The target was a YbhB/YbcL family Raf kinase inhibitor-like protein from Methylovirgula.

Target sequence: MNPKFERAIGKLLRGVRANEKYLALNDHRFTTTPVSISLTSSAFVEGSAMPKRYAGQGVGDNLSPPLGWADLPAATRELVLIMQDPDAPLPRPVTHVAVTGIPVGWTGLAEGALAATAGPPLAFVQGSFGRTGYAGPRPVLGHGAHRYVFQLFALSRSLVLPPQPKLDLVLSGIADTLLARGVLVGTYERS

Starting minibinder sequence: MSRRATREERLEAYAYYRTVVVVVRRRARRALADGDPEALRNLARDARDFVRYFREWQRENAR

Here is the predicted structure of the unmutated complex.
């Protein structure tokens, strides 16, 4: 979209945000599972602005940020990561990346690890608008700051999924096996 | 040099368009219910600008 069209959208949709009930973390099947995983980034602090290098194509370098985690339950067999923007002026949160197959022995993801060319053990889930791999923040011009919610799920069993599944199928698989969750929120704004 | 939008970019733009239509209708109903003609005039101006730029974007991306 060109900047004039984007600003017109931002002006008309000021204060309009997605329905947070569709954020993966807010799935009703997950509410009794503890948010006990420590999920962090060496590049930004919880609730703070993400550096521009992690912003999407045409805004920043479209690099996935470095992530680290701890306090996984002992029974964990697989991790799933989902990054979503619940502040997008659309009916549902925008999914910026979703990936399965993260091995339990890993303690994090290096910067750039979620490029669309990444291979096994990582397996990408369909993001919004048919995207796969990391698509960094590109919030609508003039719409205000958006939250980018990184959500890590520890599973008691490995998921068995078709290639590039839709998110809803992945959430159903998580619900059967979920042990614990972790959350990290970064922000980004374009004005 | 403008480039033509990808399929993903077009899907995103039309998703915003659909949301704009819903929001414009809701704001118009609110302005009428509240008896607020200034809110209605502001909405009409903003909607006109949106339609202008949406049409320009469509022309840039036409085959």
């Amino acid at each position: 979209m060109n900047p004039k069209f984007e600003r017109a959208i931002g002006k008309l949709l000021r204060g309009v945000r997605a329905n947070e009930k569709y954020l993966a973390l807010n799935d009703h099947r997950f509410t009794t599972t503890p948010v006990s995983i420590s999920l962090t980034s060496s590049a930004f602090v919880e609730g703070s602005a993400m550096p521009k290098r992690y912003a999407g194509q045409g805004v920043g370098d479209n690099l996935s940020p470095p992530l680290g985690w701890a306090d996984l339950p002992a029974a964990t067999r697989e991790l799933v990561l989902i990054m979503q923007d619940p502040d997008a002026p659309l009916p549902r949160p925008v999914t910026h990346v979703a990936v399965t197959g993260i091995p339990v022995g890993w303690t994090g993801l290096a910067e750039g690890a979620l490029a669309a060319t990444a291979g096994p053990p990582l397996a990408f889930v369909q993001g919004s608008f048919g995207r796969t791999g990391y698509a960094g923040p590109r919030p609508v011009l003039g719409h205000g700051a958006h939250r980018y919610v990184f959500q890590l799920f520890a599973l008691s069993r490995s998921l068995v999924l078709p290639p590039q599944p839709k998110l809803d199928l992945v959430l159903s698989g998580i619900a059967d096996t979920l042990l614990a969750r972790g959350v990290l929120v970064g922000t980004y704004e374009r004005s | 040099m403008s480039r033509r939008a990808t399929r993903e970019e077009r899907l995103e733009a039309y998703a915003y368009y659909r949301t704009v239509v819903v929001v414009v209708r809701r704001r118009a109903r609110r302005a009428l219910a509240d008896g607020d003609p200034e809110a209605l005039r502001n909405l009409a101006r903003d909607a006109r600008d949106f339609v202008r730029y949406f049409r320009e974007w469509q022309r840039e991306n036409a085959r």

Every structure and effect on binding described here was predicted by computation, not measured.

The first variant made the change Y16L in helix 1 of the starting binder, and the predicted effect was strongly negative. The tyrosine had reached target M1, I9, P89, L90 and V140, whereas leucine lost M1 and I9. It was probably too small to span this hydrophobic surface. The starting sequence remained the working design.

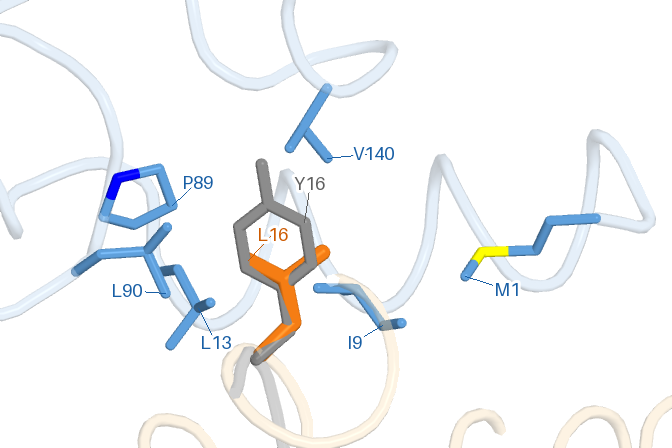
Binder Y16L beside target M1, I9, L13, P89, L90 and V140, with the old side chain gray, the new one orange and target residues blue. These views use one predicted model apiece and draw its polar contacts as dashes; a bond that most other predictions lack is treated as absent in the text.

V20L+F50I, with a change in each helix, had a large negative predicted effect. Binder position 20 shifted from target L13 to L12. In helix 2, F50 had rested against target F5, A8, I9 and L12, and isoleucine no longer reached I9. Both changes kept hydrophobic character, suggesting a problem of shape, though neither could be blamed alone.

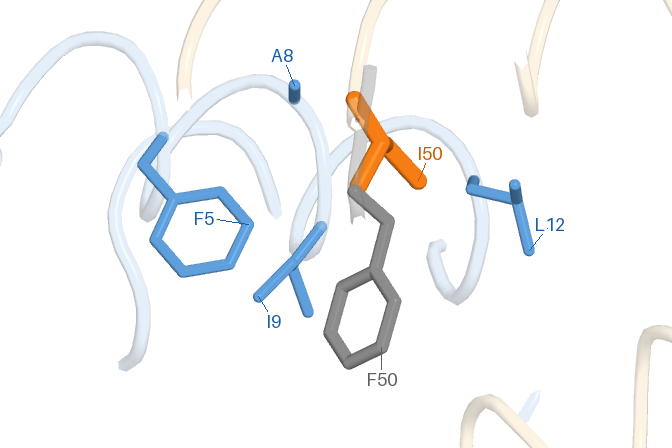
Binder F50I with target F5, A8, I9 and L12.

For W57M, in helix 2, the predicted effect was negative. Methionine still touched target F5, as tryptophan had, but a flexible chain may have covered that ring less well than a broad aromatic face. Elsewhere, binder Y17 gained contact with target F5 and I9, while binder D46 lost its salt bridge to target K11.

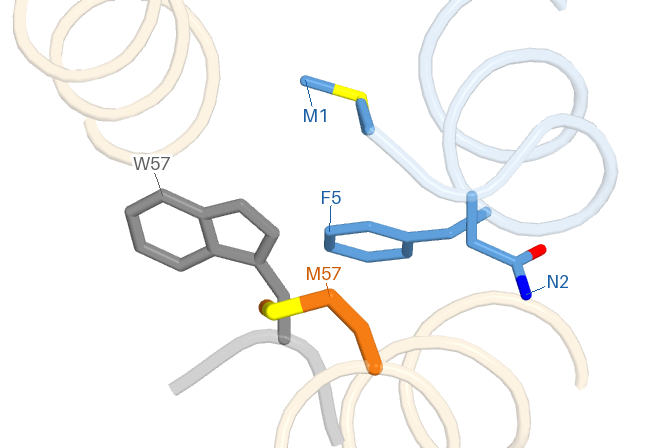
Binder W57M near target M1, N2 and F5.

Y16F removed just a hydroxyl from helix 1, and its predicted effect was strongly negative. The binder could no longer be placed reliably on the target. This suggested that an aromatic ring alone was insufficient, although the tyrosine's contacts included no hydrogen bond that would explain why.

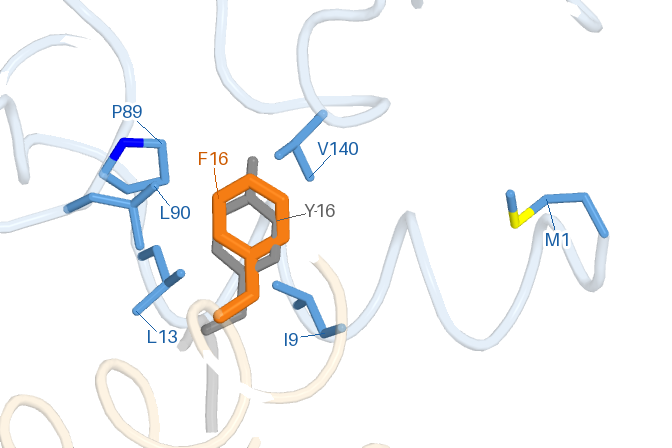
Binder Y16F with target M1, I9, L13, P89, L90 and V140.

The predicted effect of R27M+Y53F was about neutral. In helix 1, R27 had hydrogen-bonded to the backbone of target L12, a residue that methionine only grazed. In helix 2, phenylalanine kept the tyrosine's contacts with target K4 and F5. Neither the hydrogen bond nor this hydroxyl appeared essential, and the working design stayed as it was.

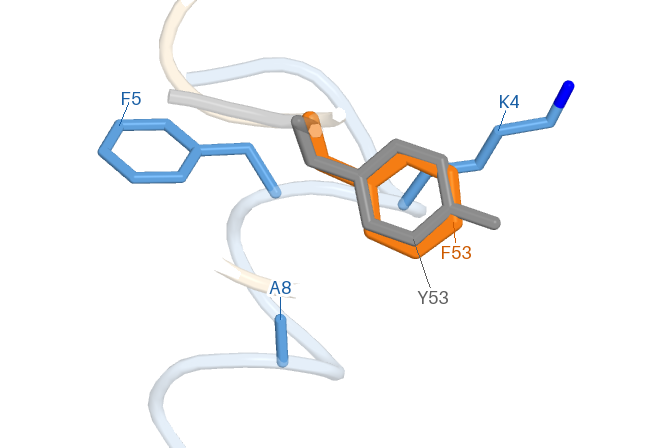
Binder Y53F beside target K4, F5 and A8.

Y16K+Y53V altered both helices and gave a strongly negative predicted effect, with no dependable model of the complex. Lysine put a charge where Y16 had met hydrophobic target residues, and valine shortened the side chain facing target K4 and F5. The earlier results made the loss of Y16 a likely cause, leaving valine's share unknown.

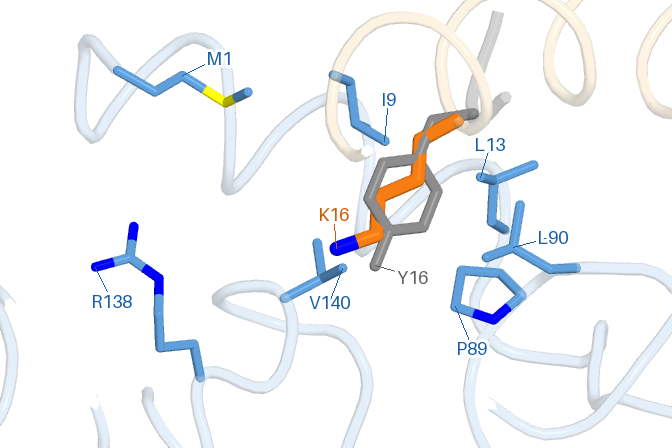
Binder Y16K with target M1, I9, L13, P89, L90, R138 and V140.

With Y16D+D46N, the predicted effect was large and negative, and the binder's placement became uncertain. A short, charged aspartate was presumably a poor match for the nonpolar surface that Y16 had covered. In helix 2, asparagine also removed the charge that had paired with target K11. The two costs could not be separated.

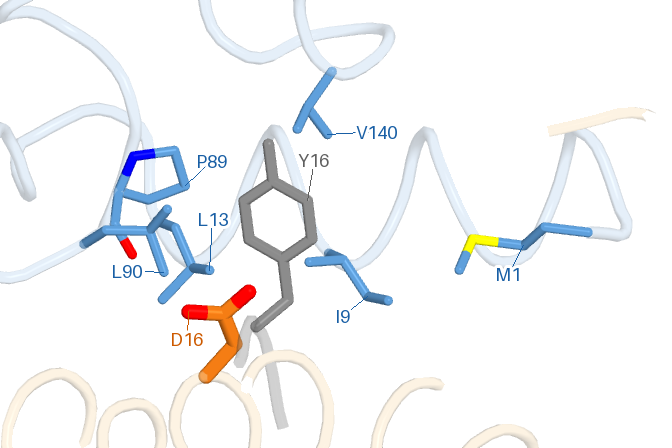
Binder Y16D with target M1, I9, L13, P89, L90 and V140.

E8W+E12W, early in helix 1, had a strongly negative predicted effect. Binder position 8 moved from target R131 to F129, while position 12 kept target F129 and added L90 and S128. The extra packing may have failed to repay the loss of negative charge near the target's arginine, or the bulky rings may have fitted awkwardly.

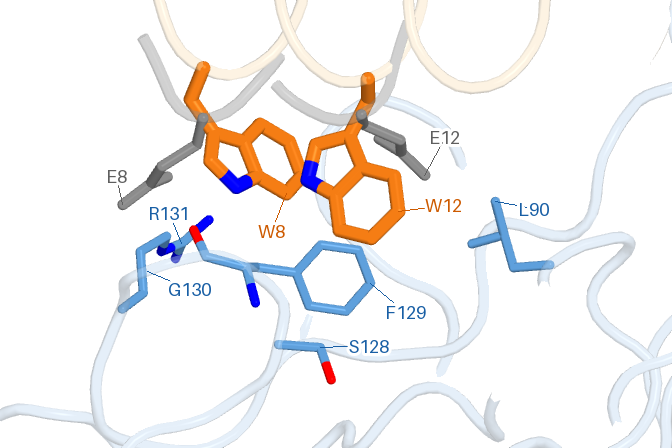
Binder E8W+E12W beside target L90, S128, F129, G130 and R131.

The prediction for E8A+F50E was strongly negative, and no convincing bound arrangement emerged. Alanine trimmed the side chain that had met target R131. Glutamate replaced the ring lying against target F5, A8, I9 and L12, where burying a charge would probably be costly, although this variant did not isolate that cost.

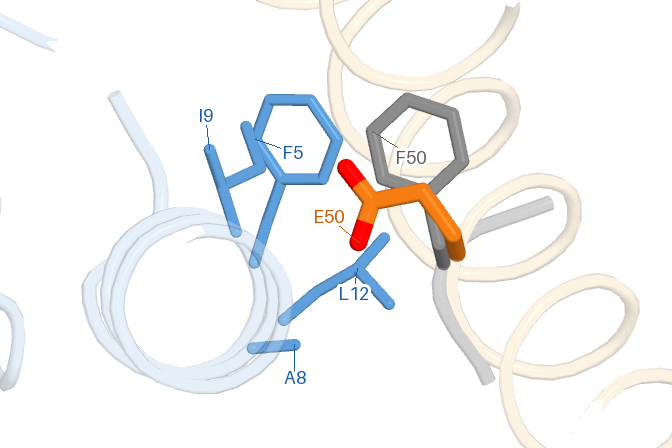
Binder F50E with target F5, A8, I9 and L12.

E8L+V24M, both in helix 1, produced a large negative predicted effect. Local contacts explained little: leucine still lay against target R131, and methionine, like valine, only brushed target L12. However, binder L11 lost target F129, and binder Y16 lost target I9, suggesting that the helix sat differently.

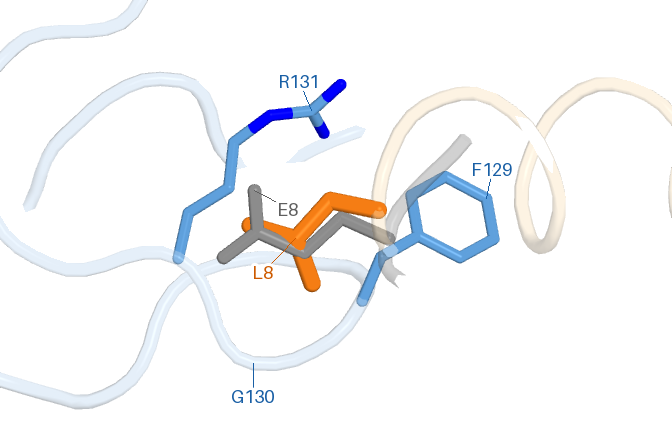
Binder E8L near target F129, G130 and R131.

For E8L+R27A, the predicted effect was roughly neutral, and the pair was not adopted. Leucine maintained contact with target R131, while alanine gave up the hydrogen bond to the target L12 backbone, which again looked dispensable. Because E8L was tolerated here, the previous result probably involved V24M, alone or in combination.

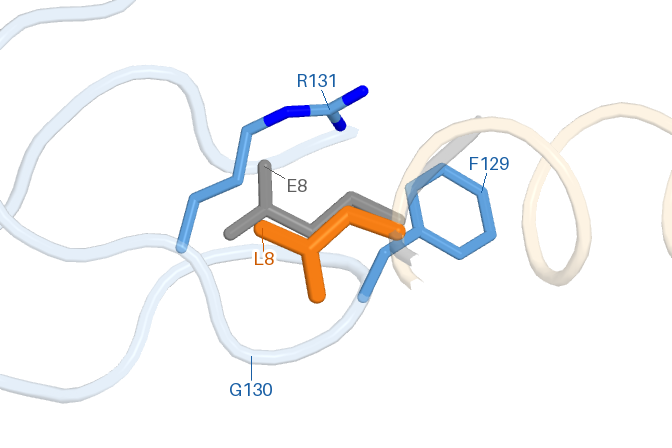
Binder E8L alongside target F129, G130 and R131.

E12F+D46S was predicted to have a negative effect. Phenylalanine extended binder position 12 from target F129 to L90 and V94 as well. Serine lost the salt bridge to target K11 and scarcely reached target L12. Either lost acid could have mattered, and the wider hydrophobic contact did not compensate.

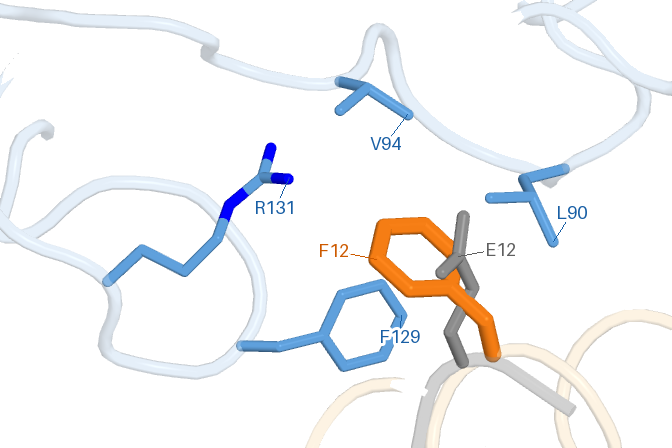
Binder E12F with target L90, V94, F129 and R131.

On its own, F50M had a strongly negative predicted effect. Methionine retained target A8 and L12 but let go of F5 and I9, and binder Y16 also lost target I9. Consistent with the isoleucine and glutamate variants, this suggested that the target helix was best matched by a broad, rigid, nonpolar ring.

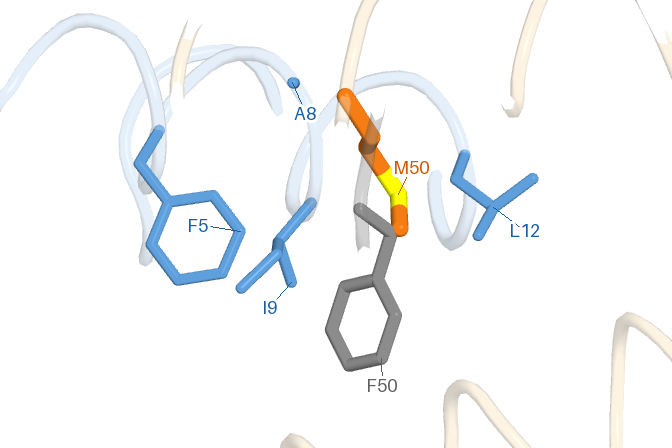
Binder F50M beside target F5, A8, I9 and L12.

E8D shortened an acidic side chain in helix 1, with a strongly negative predicted effect. Aspartate kept the contact with target R131, formed a salt bridge to it and also touched target F129. Binder E9 gained a salt bridge to target R138. These apparently favorable contacts did not explain the outcome.

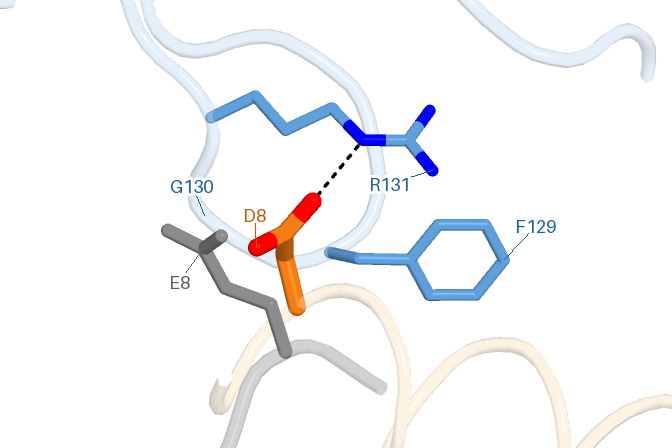
Binder E8D near target F129, G130 and R131.

The predicted effect of Y53L, in helix 2, was positive. Leucine lay against target K4 and F5 just as tyrosine had, so no new partner accounted for the gain. A smaller hydrophobic side chain may simply have fitted this end of the target helix more comfortably. Y53L entered the working design.

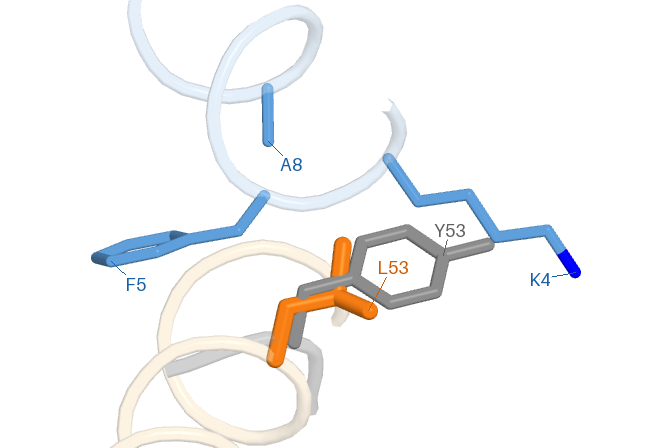
Binder Y53L with target K4, F5 and A8.

Added to that design, T19V+R63L had a positive predicted effect. In helix 1, valine replaced threonine's hydroxyl with a methyl, keeping target L13 and gaining L90. Nearby, binder A13 and A15 picked up target M1 and F129, respectively. Position 63, at the binder's C-terminus, made no lasting target contact before or after. A better nonpolar match between the target leucines was a plausible explanation, but neither change was tested alone. Both were carried forward.

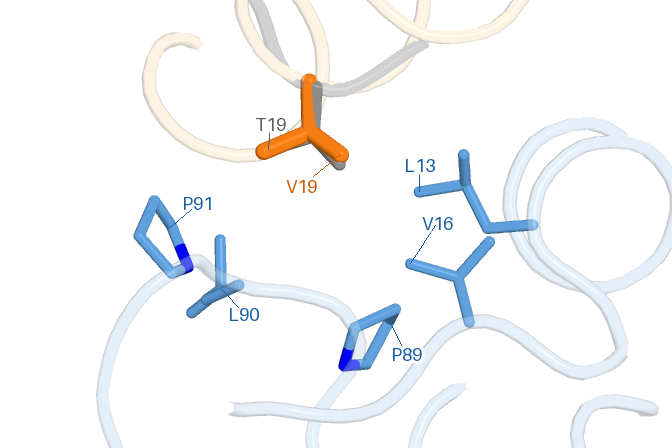
Binder T19V beside target L13, V16, P89, L90 and P91.

S2E+R7Q had essentially no predicted effect. Position 2 lay in the binder's N-terminal loop and position 7 in helix 1. Neither engaged the target consistently with either side chain, which probably explained the indifference to charge. These changes were not kept.

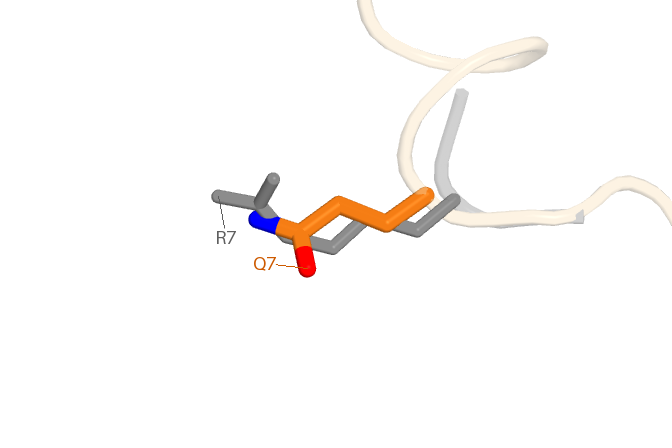
Binder R7Q, with no target residue close enough to be drawn.

The best design overall carried T19V+Y53L+R63L and had a confidently predicted interface: MSRRATREERLEAYAYYRVVVVVVRRRARRALADGDPEALRNLARDARDFVRLFREWQRENAL

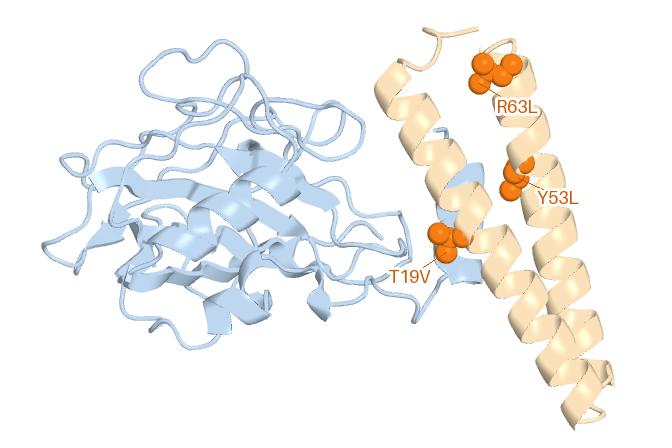
The final complex, with the target pale blue, the binder pale orange and the side chains of T19V+Y53L+R63L as orange spheres.

The predictions favored a hydrophobic binder face built around tyrosine at position 16, bridging the target's N-terminal region and its loop residues P89, L90 and V140, and phenylalanine at 50, lying along the target helix from F5 to L12. Around them, the preferred design placed valines at 19, 20 and 23 against target L13, and L53, F54 and W57 against target F5. Leucine was favored over tyrosine at 53, and tryptophan over methionine at 57.

At the edges, the predictions supported keeping binder E8 and E12, which both formed salt bridges to target R131 in the final model, and binder D46, which paired with target K11. Binder positions 2, 7 and 27 appeared tolerant. The changes to avoid were replacing binder Y16 or F50, even with similar hydrophobic residues, shortening E8 to aspartate, and exchanging E8 and E12 together for bulky aromatics. Enlarging binder V20 or V24 also looked unfavorable, though each was seen only alongside another change.